Q: What surface of the target, a bacterial BrnT family toxin, does this nanobody cover?

Target: MDRLTGITGFQWDEGNLSKNPGKHGVANSESEDIFFNEPLIVADDMKHSGIERRWFALGKTNAERRLFVVFTIRKDKIRIISSRDMNRKEQNSYEKAEKNSSGIQD

Starting nanobody: DVQLQESGGGLVQAGGSLRLSCAASGSVSSFYNMGWWRQAPGKEREFVARISRYGITDLADSVKGRFTISIDSAENTLALQMNRLKPEDTAVYYCFAKDIRDYWGQGTQVTVSS

Predicted starting complex, target first:
């Protein structure tokens, strides 16, 4: 989580403002939500990092919707690139993290 | 049980400032996030600001540039610094904290006179 230190908000611009609501049915506020809920899994998106470093995150919204989010960091802001529901493999990994965070074997 | 208690509300002239504080009975570092919501008479409760455990902040468009949210871990408090207050900021302000559950304070009245 060291890469999230010093982040003061989100960057929304013409390139990303309407992309995910229109394409995936994910409101921009839902994409922001996952950074305020636990667990949050963040990893380098080595496969898709080109000139600009990209990361992906697995997290959940306030309404417990489970999202896969691709983002970059520009200066001190998170810029959301893509946001969609988790697939089954991603959800299985996320559920393991939830069990470990909540004290296991519930 | 988590308890949240707001303080710092009151009457202020337009253009003035107030600082709200929220004391938590549990450690503020144990929450996923904390924040402030407000409710004006006849309106639904609306989001004002939130801060994650990593320090990421998010503010409603109507308060950006005027309000600042922060956590003081040493005092175990959440704060909302409200500058350049307007009459439309008049509301009951509620402290909010979230872990697995949602926790709400009792609210503190902020009244901004013209």
């Amino acid at each position: 989580m060291d890469r999230l230190t010093g982040i003061t908000g989100f960057q929304w611009d013409e390139g990303n403002l309407s992309k995910n609501p229109g394409k995936h049915g994910v409101a921009n506020s839902e994409s922001e939500d996952i950074f305020f809920n636990e667990p949050l899994i963040v990893a380098d998106d080595m496969k898709h990092s080109g000139i600009e470093r990209r990361w992906f995150a697995l997290g959940k919204t306030n309404a417990e919707r489970r999202l896969f989010v691709v983002f970059t960091i520009r200066k001190d802001k998170i810029r959301i690139i893509s946001s969609r529901d988790m697939n089954r493999k991603e959800q299985n990994s996320y559920e393991k993290a939830e069990k470990n965070s909540s004290g296991i074997q519930d | 049980d988590v308890q949240l208690q707001e303080s710092g509300g009151g009457l202020v002239q337009a253009g003035g400032s107030l600082r709200l504080s929220c004391a938590a009975s549990g450690s503020v570092s144990s929450f996923y996030n904390m924040g402030w919501w407000r409710q004006a008479p006849g309106k639904e409760r609306e989001f004002v600001a939130r801060i994650s455990r990593y320090g990421i902040t998010d503010l409603a468009d109507s308060v950006k540039g005027r309000f600042t949210i922060s956590i003081d871990s040493a005092e175990n408090t959440l704060a909302l610094q409200m500058n350049r207050l307007k009459p439309e900021d008049t509301a009951v302000y509620y402290c909010f904290a979230k872990d697995i559950r949602d926790y709400w304070g009792q609210g503190t009245q902020v009244t901004v006179s013209s």

A: It covers a helix bearing E32, D33, F35 and F36, the following loop with N37 and E38, and a largely hydrophobic stretch near the toxin's N-terminus, mainly using CDR1 and CDR2. Nanobody residues are numbered sequentially, without an antibody scheme. Every structure and outcome here is computed, and none is measured.

Q: How does Y32R/Y54V fare against the starting parent? In CDR1, Y32 rests against target N37 and E38; in CDR2, Y54 touches target M1 and hydrogen-bonds to E38.

A: It ranks worse. R32 sits near the like-charged target K60, V54 only grazes target T5, and binder R53 stops leaning on E38. Repulsion and the lost hydrogen bond may both contribute.

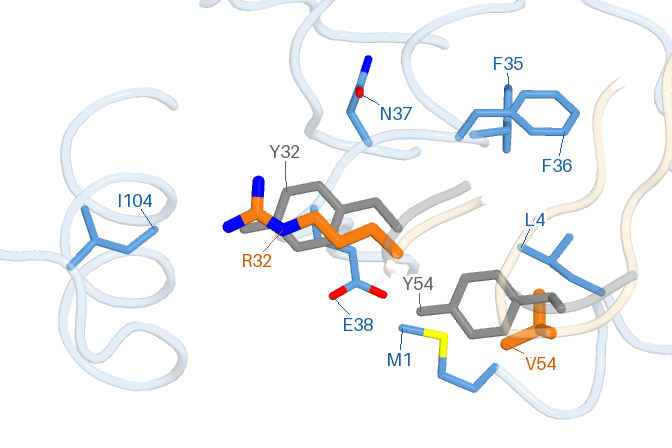
Y32R/Y54V near target M1, N37 and E38, with old side chains gray, new ones orange and target residues blue. Only one of the repeated predictions is pictured each time, with dashes for its possible hydrogen bonds; the text goes by what most predictions agree on, which may be fewer bonds.

Q: What about Y32D/R50S? Besides replacing the same CDR1 tyrosine, it changes CDR2's R50, which forms a salt bridge with target D33 and lies against F36.

A: This mutant ranks far worse, with no reliable binding pose predicted. Losing the salt bridge and bringing a negative charge toward target E38 are both plausible causes.

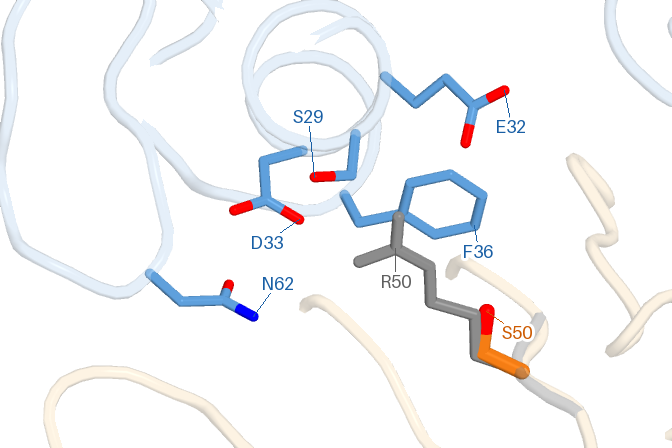
R50S overlaid on the parent's pose, near target D33 and F36.

Q: And R50G/Y54K, replacing the partners of target D33 and E38?

A: Far worse is where it ranks, and its placement is uncertain. Glycine can neither pair with D33 nor cover F36, though the lysine's share is unknown.

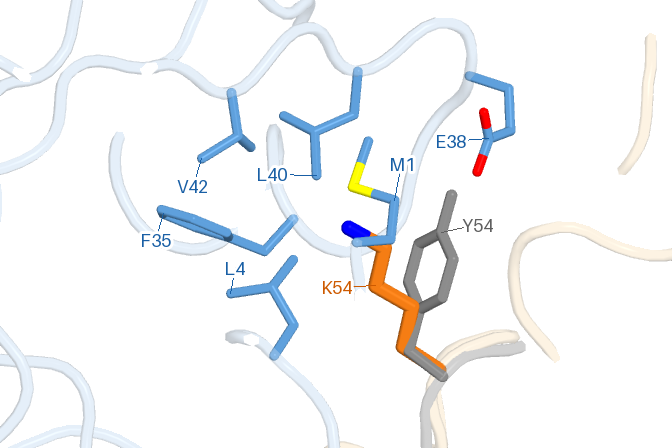
Y54K overlaid on the parent's pose, near target E38 and L40.

Q: Y32K/Y54S exchanges both tyrosines around target E38. What happens?

A: The mutant ranks far worse and has no dependable pose. Two aromatic surfaces disappear, and a lysine at 32 might be repelled by target K60.

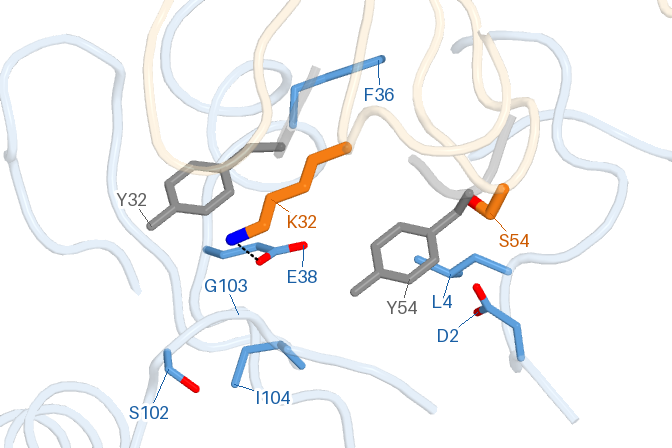
Y32K/Y54S near target L4, F36 and E38.

Q: Next is Y32W/T57V. Y32 lies against target N37 and E38, while CDR2's T57 hydrogen-bonds to the backbone of target T8.

A: It ranks better and becomes the parent. W32 keeps the tyrosine's partners, perhaps covering them more fully with its larger ring. V57 bonds to T8 backbone to backbone, which needs no hydroxyl. Neither mutation can be credited alone.

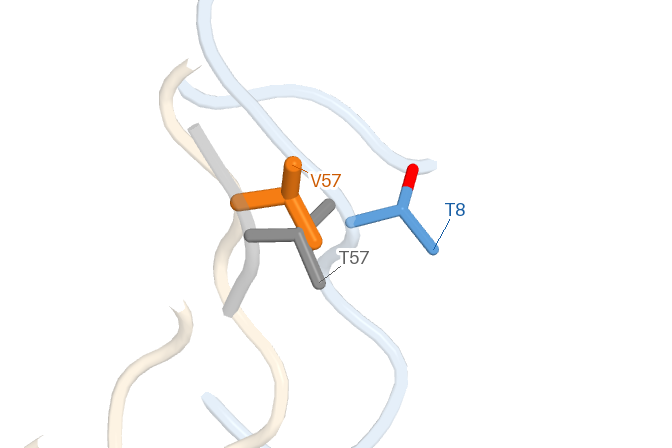
T57V beside target T8.

Q: How does W32K/V57I do, replacing the ring over target N37 and E38 and the valine bonded to T8?

A: It ranks far worse, without a trustworthy pose. Isoleucine can still make backbone bonds, so I suspect the exchange of ring for charge, but the two effects are not separated.

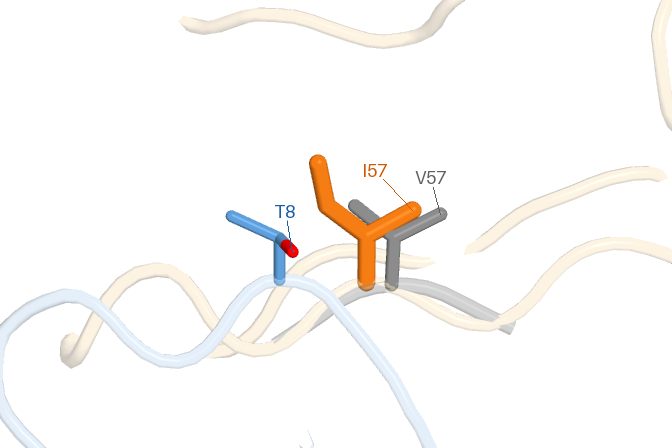
V57I beside target T8.

Q: Take S52A/R53L in CDR2. S52 sits against target F36, and R53 now just brushes E38.

A: This ranks far worse, and the nanobody cannot be placed with confidence. Such modest contacts do not explain it; the polar side chains might help shape the loop.

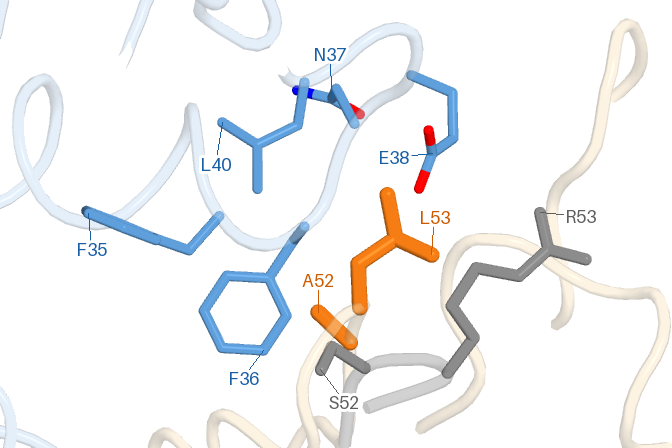
S52A/R53L overlaid on the parent's pose, near target F36 and E38.

Q: What of W32F/Y54F? W32 covers target N37 and E38, and in this parent Y54 touches L4 and hydrogen-bonds to E38.

A: Although both stay aromatic, the mutant ranks far worse and its pose is unreliable. Phenylalanine has no side-chain hydrogen-bond donor, which may matter beside this polar loop.

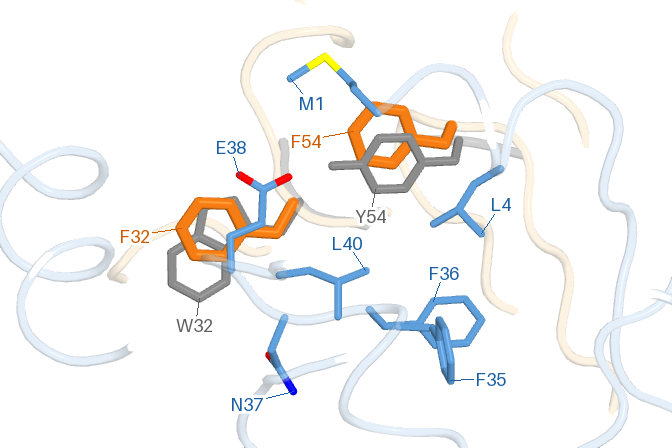
W32F/Y54F near target L4, N37 and E38.

Q: W32K/D58R pairs a lysine in place of that tryptophan with a charge reversal in CDR2, where D58 touches target F36 and lies near the like-charged E32. The result?

A: It ranks far worse, with no credible pose. Arginine could in principle pair with target E32, but every mutant carrying K32 fares badly, so any benefit could be masked.

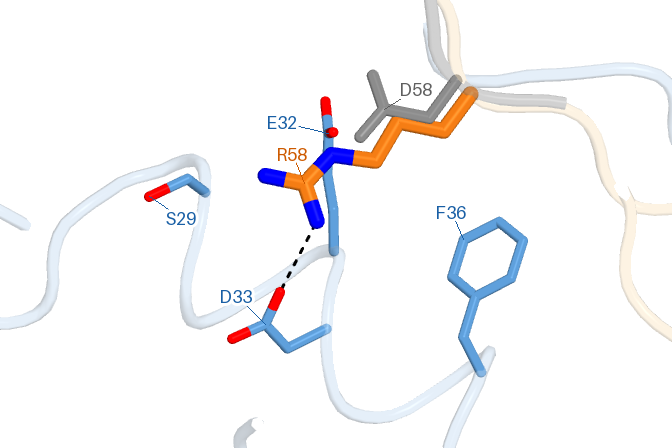
D58R near target E32, D33 and F36.

Q: And Y54L/I56T? Y54 bonds to target E38, while CDR2's I56 nestles among target I7, F10 and F36.

A: The ranking is far worse, and no firm pose emerges. Leucine cannot hydrogen-bond to E38, and the smaller, polar threonine probably suits that hydrophobic patch poorly.

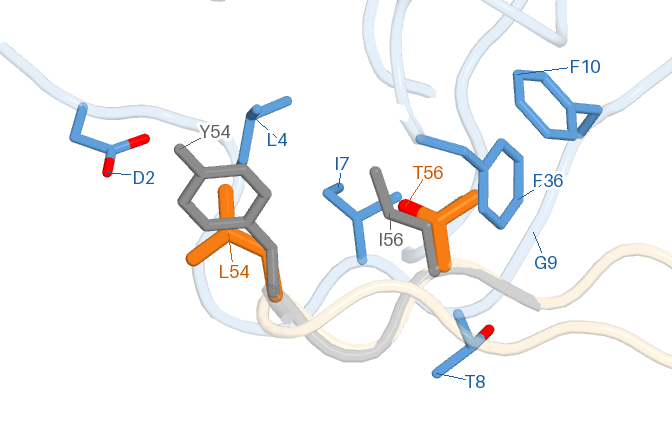
Y54L/I56T overlaid on the parent's pose, near target L4, I7, F10 and F36.

Q: S52M/D58M changes two residues that touch target F36. How does it compare?

A: It ranks far worse than the parent, leaving the binding geometry in doubt. Methionine often suits an aromatic neighbour, but these long side chains may lack room here.

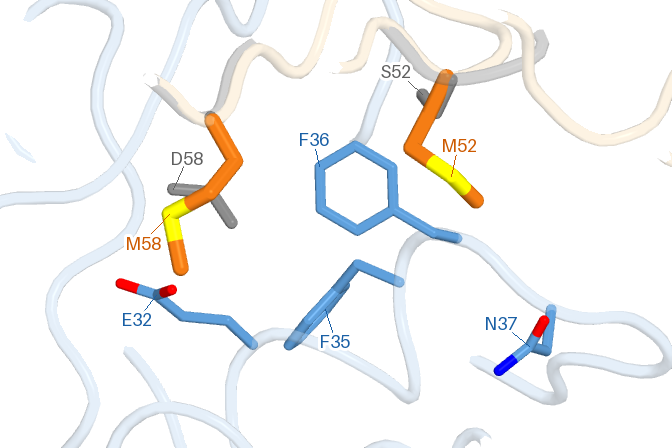
S52M/D58M overlaid on the parent's pose, near target E32 and F36.

Q: What does Y54R do alone, replacing the tyrosine that meets target L4 and E38?

A: This mutant ranks better and is the new parent. R54 forms a salt bridge with E38, lies against target L40 and hydrogen-bonds to its backbone. Binder V57 gains backbone bonds with target I7 and G9, while I56 loses contact with F10. Arginine's reach, charge and hydrogen-bond donors probably let it serve E38 and L40 together.

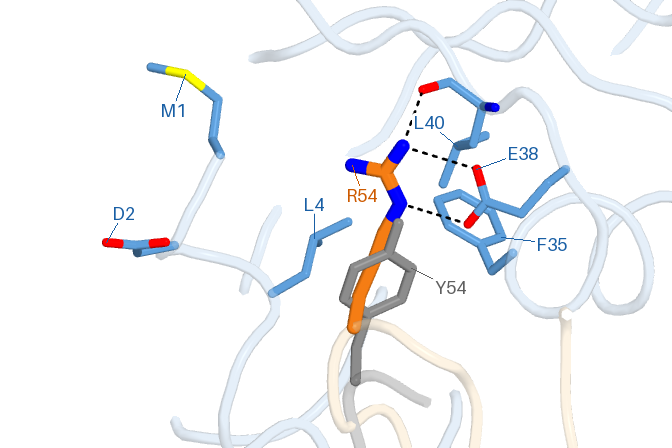
Y54R near target L4, E38 and L40.

Q: Then R54A, at the residue engaging target E38 and L40?

A: It ranks worse. A54 makes no lasting target contact, and V57 loses its bond to target I7. Binder R53 takes up a salt bridge with E38, apparently without making up the loss, which suggests that R54's own contacts matter.

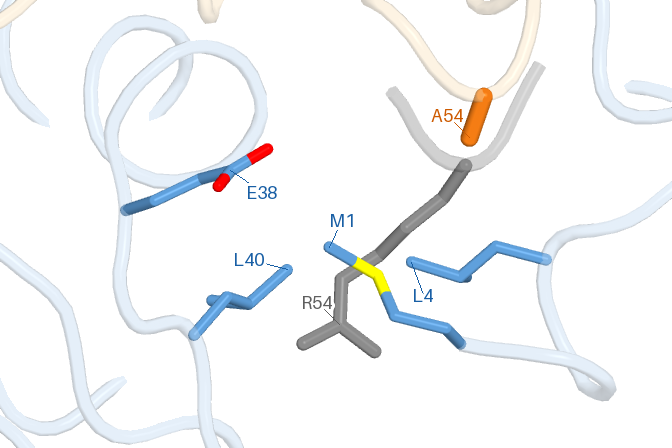
R54A near target E38 and L40.

Q: How about V57T/I100D? V57 makes backbone bonds with target I7 and G9, and CDR3's I100 only skims target E64.

A: The pair ranks better and is carried forward. The restored T57 keeps the same backbone bonds, and D100 has no persistent target contact. The contacts do not explain the gain or show which mutation supplies it.

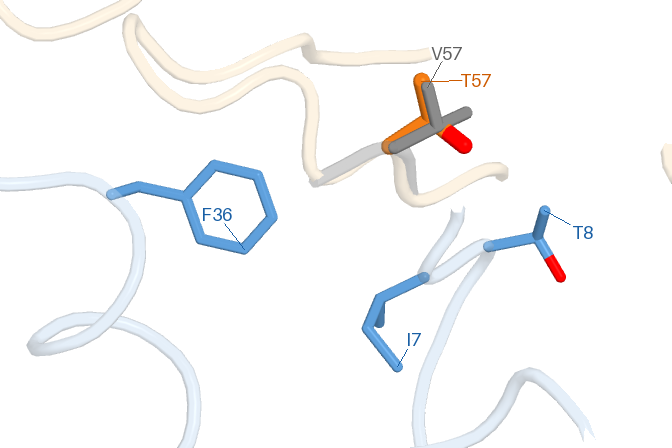
V57T near target I7, T8 and F36.

Q: What comes of S52Y/T57M, with S52 against target F36 and T57 bonded to I7 and G9?

A: It ranks far worse and lacks a convincing pose. Tyrosine may crowd F36, and methionine loses the branched shape that favors an extended backbone. Size cannot be the whole story, since the mutant with alanine at 52 also fares badly.

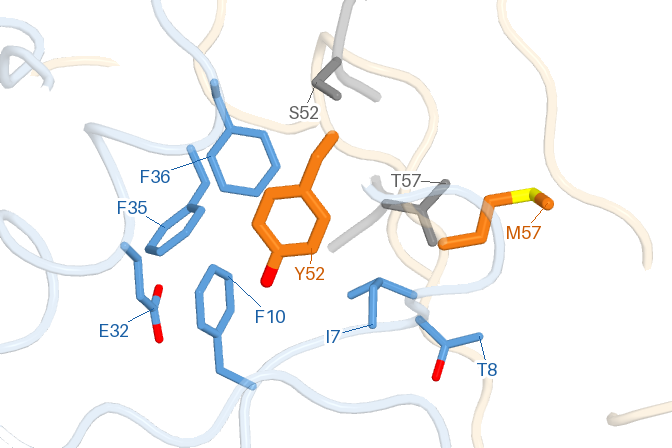
S52Y/T57M near target I7, T8 and F36.

Q: Consider N33Q/G55M. CDR1's N33 touches target F36 and hydrogen-bonds to its backbone and to N37; CDR2's G55 is barely in reach of target I7.

A: This one ranks about the same, so the parent stays. Q33 preserves those contacts and adds a hydrogen bond to target N62, while M55 only brushes target G6 and I7. Keeping the amide probably preserves the main interactions.

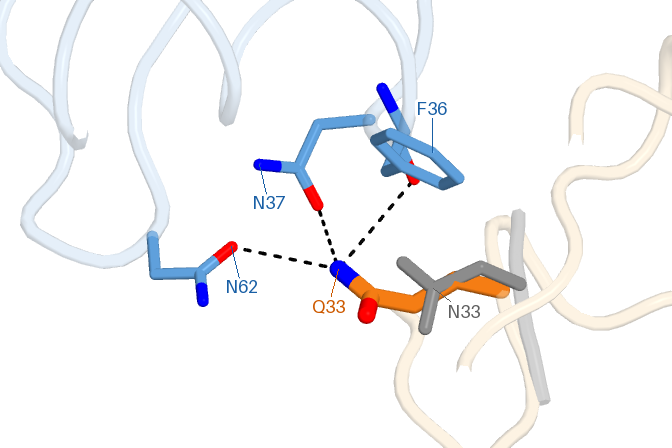
N33Q near target F36, N37 and N62.

Q: Which design is best overall?

A: It is the one carrying Y32W/Y54R/I100D, with position 57 back to threonine. It ranks far better than the start, and its interface is predicted with confidence.

Final nanobody: DVQLQESGGGLVQAGGSLRLSCAASGSVSSFWNMGWWRQAPGKEREFVARISRRGITDLADSVKGRFTISIDSAENTLALQMNRLKPEDTAVYYCFAKDDRDYWGQGTQVTVSS

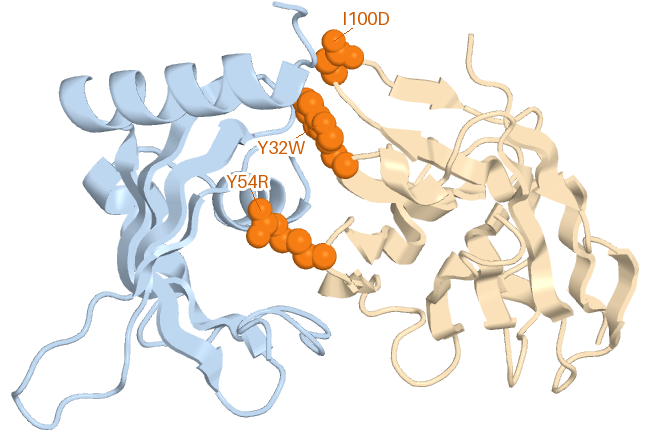
The whole final complex, with the target pale blue, the binder pale orange and side chains that differ from the start as orange spheres.

Q: What does this target want from a binder?

A: The predictions favor surrounding target F36 with binder N33, R50, S52, I56 and D58. Within that group, they favor an amide at 33 for the target's backbone, arginine at 50 for target D33, and a hydrophobic side chain at 56 for target L4, I7 and F35. Binder 57 bonds through its backbone, and threonine or valine can serve. Around target E38, the predictions favor tryptophan at 32 and, with the clearest evidence, arginine at 54, which also reaches target L40.

They disfavor trimming R54 to alanine. Charges at 32, loss of R50 or R53, threonine at 56, and replacements of S52 or D58 also look best avoided, though those warnings all come from paired mutations and are less certain.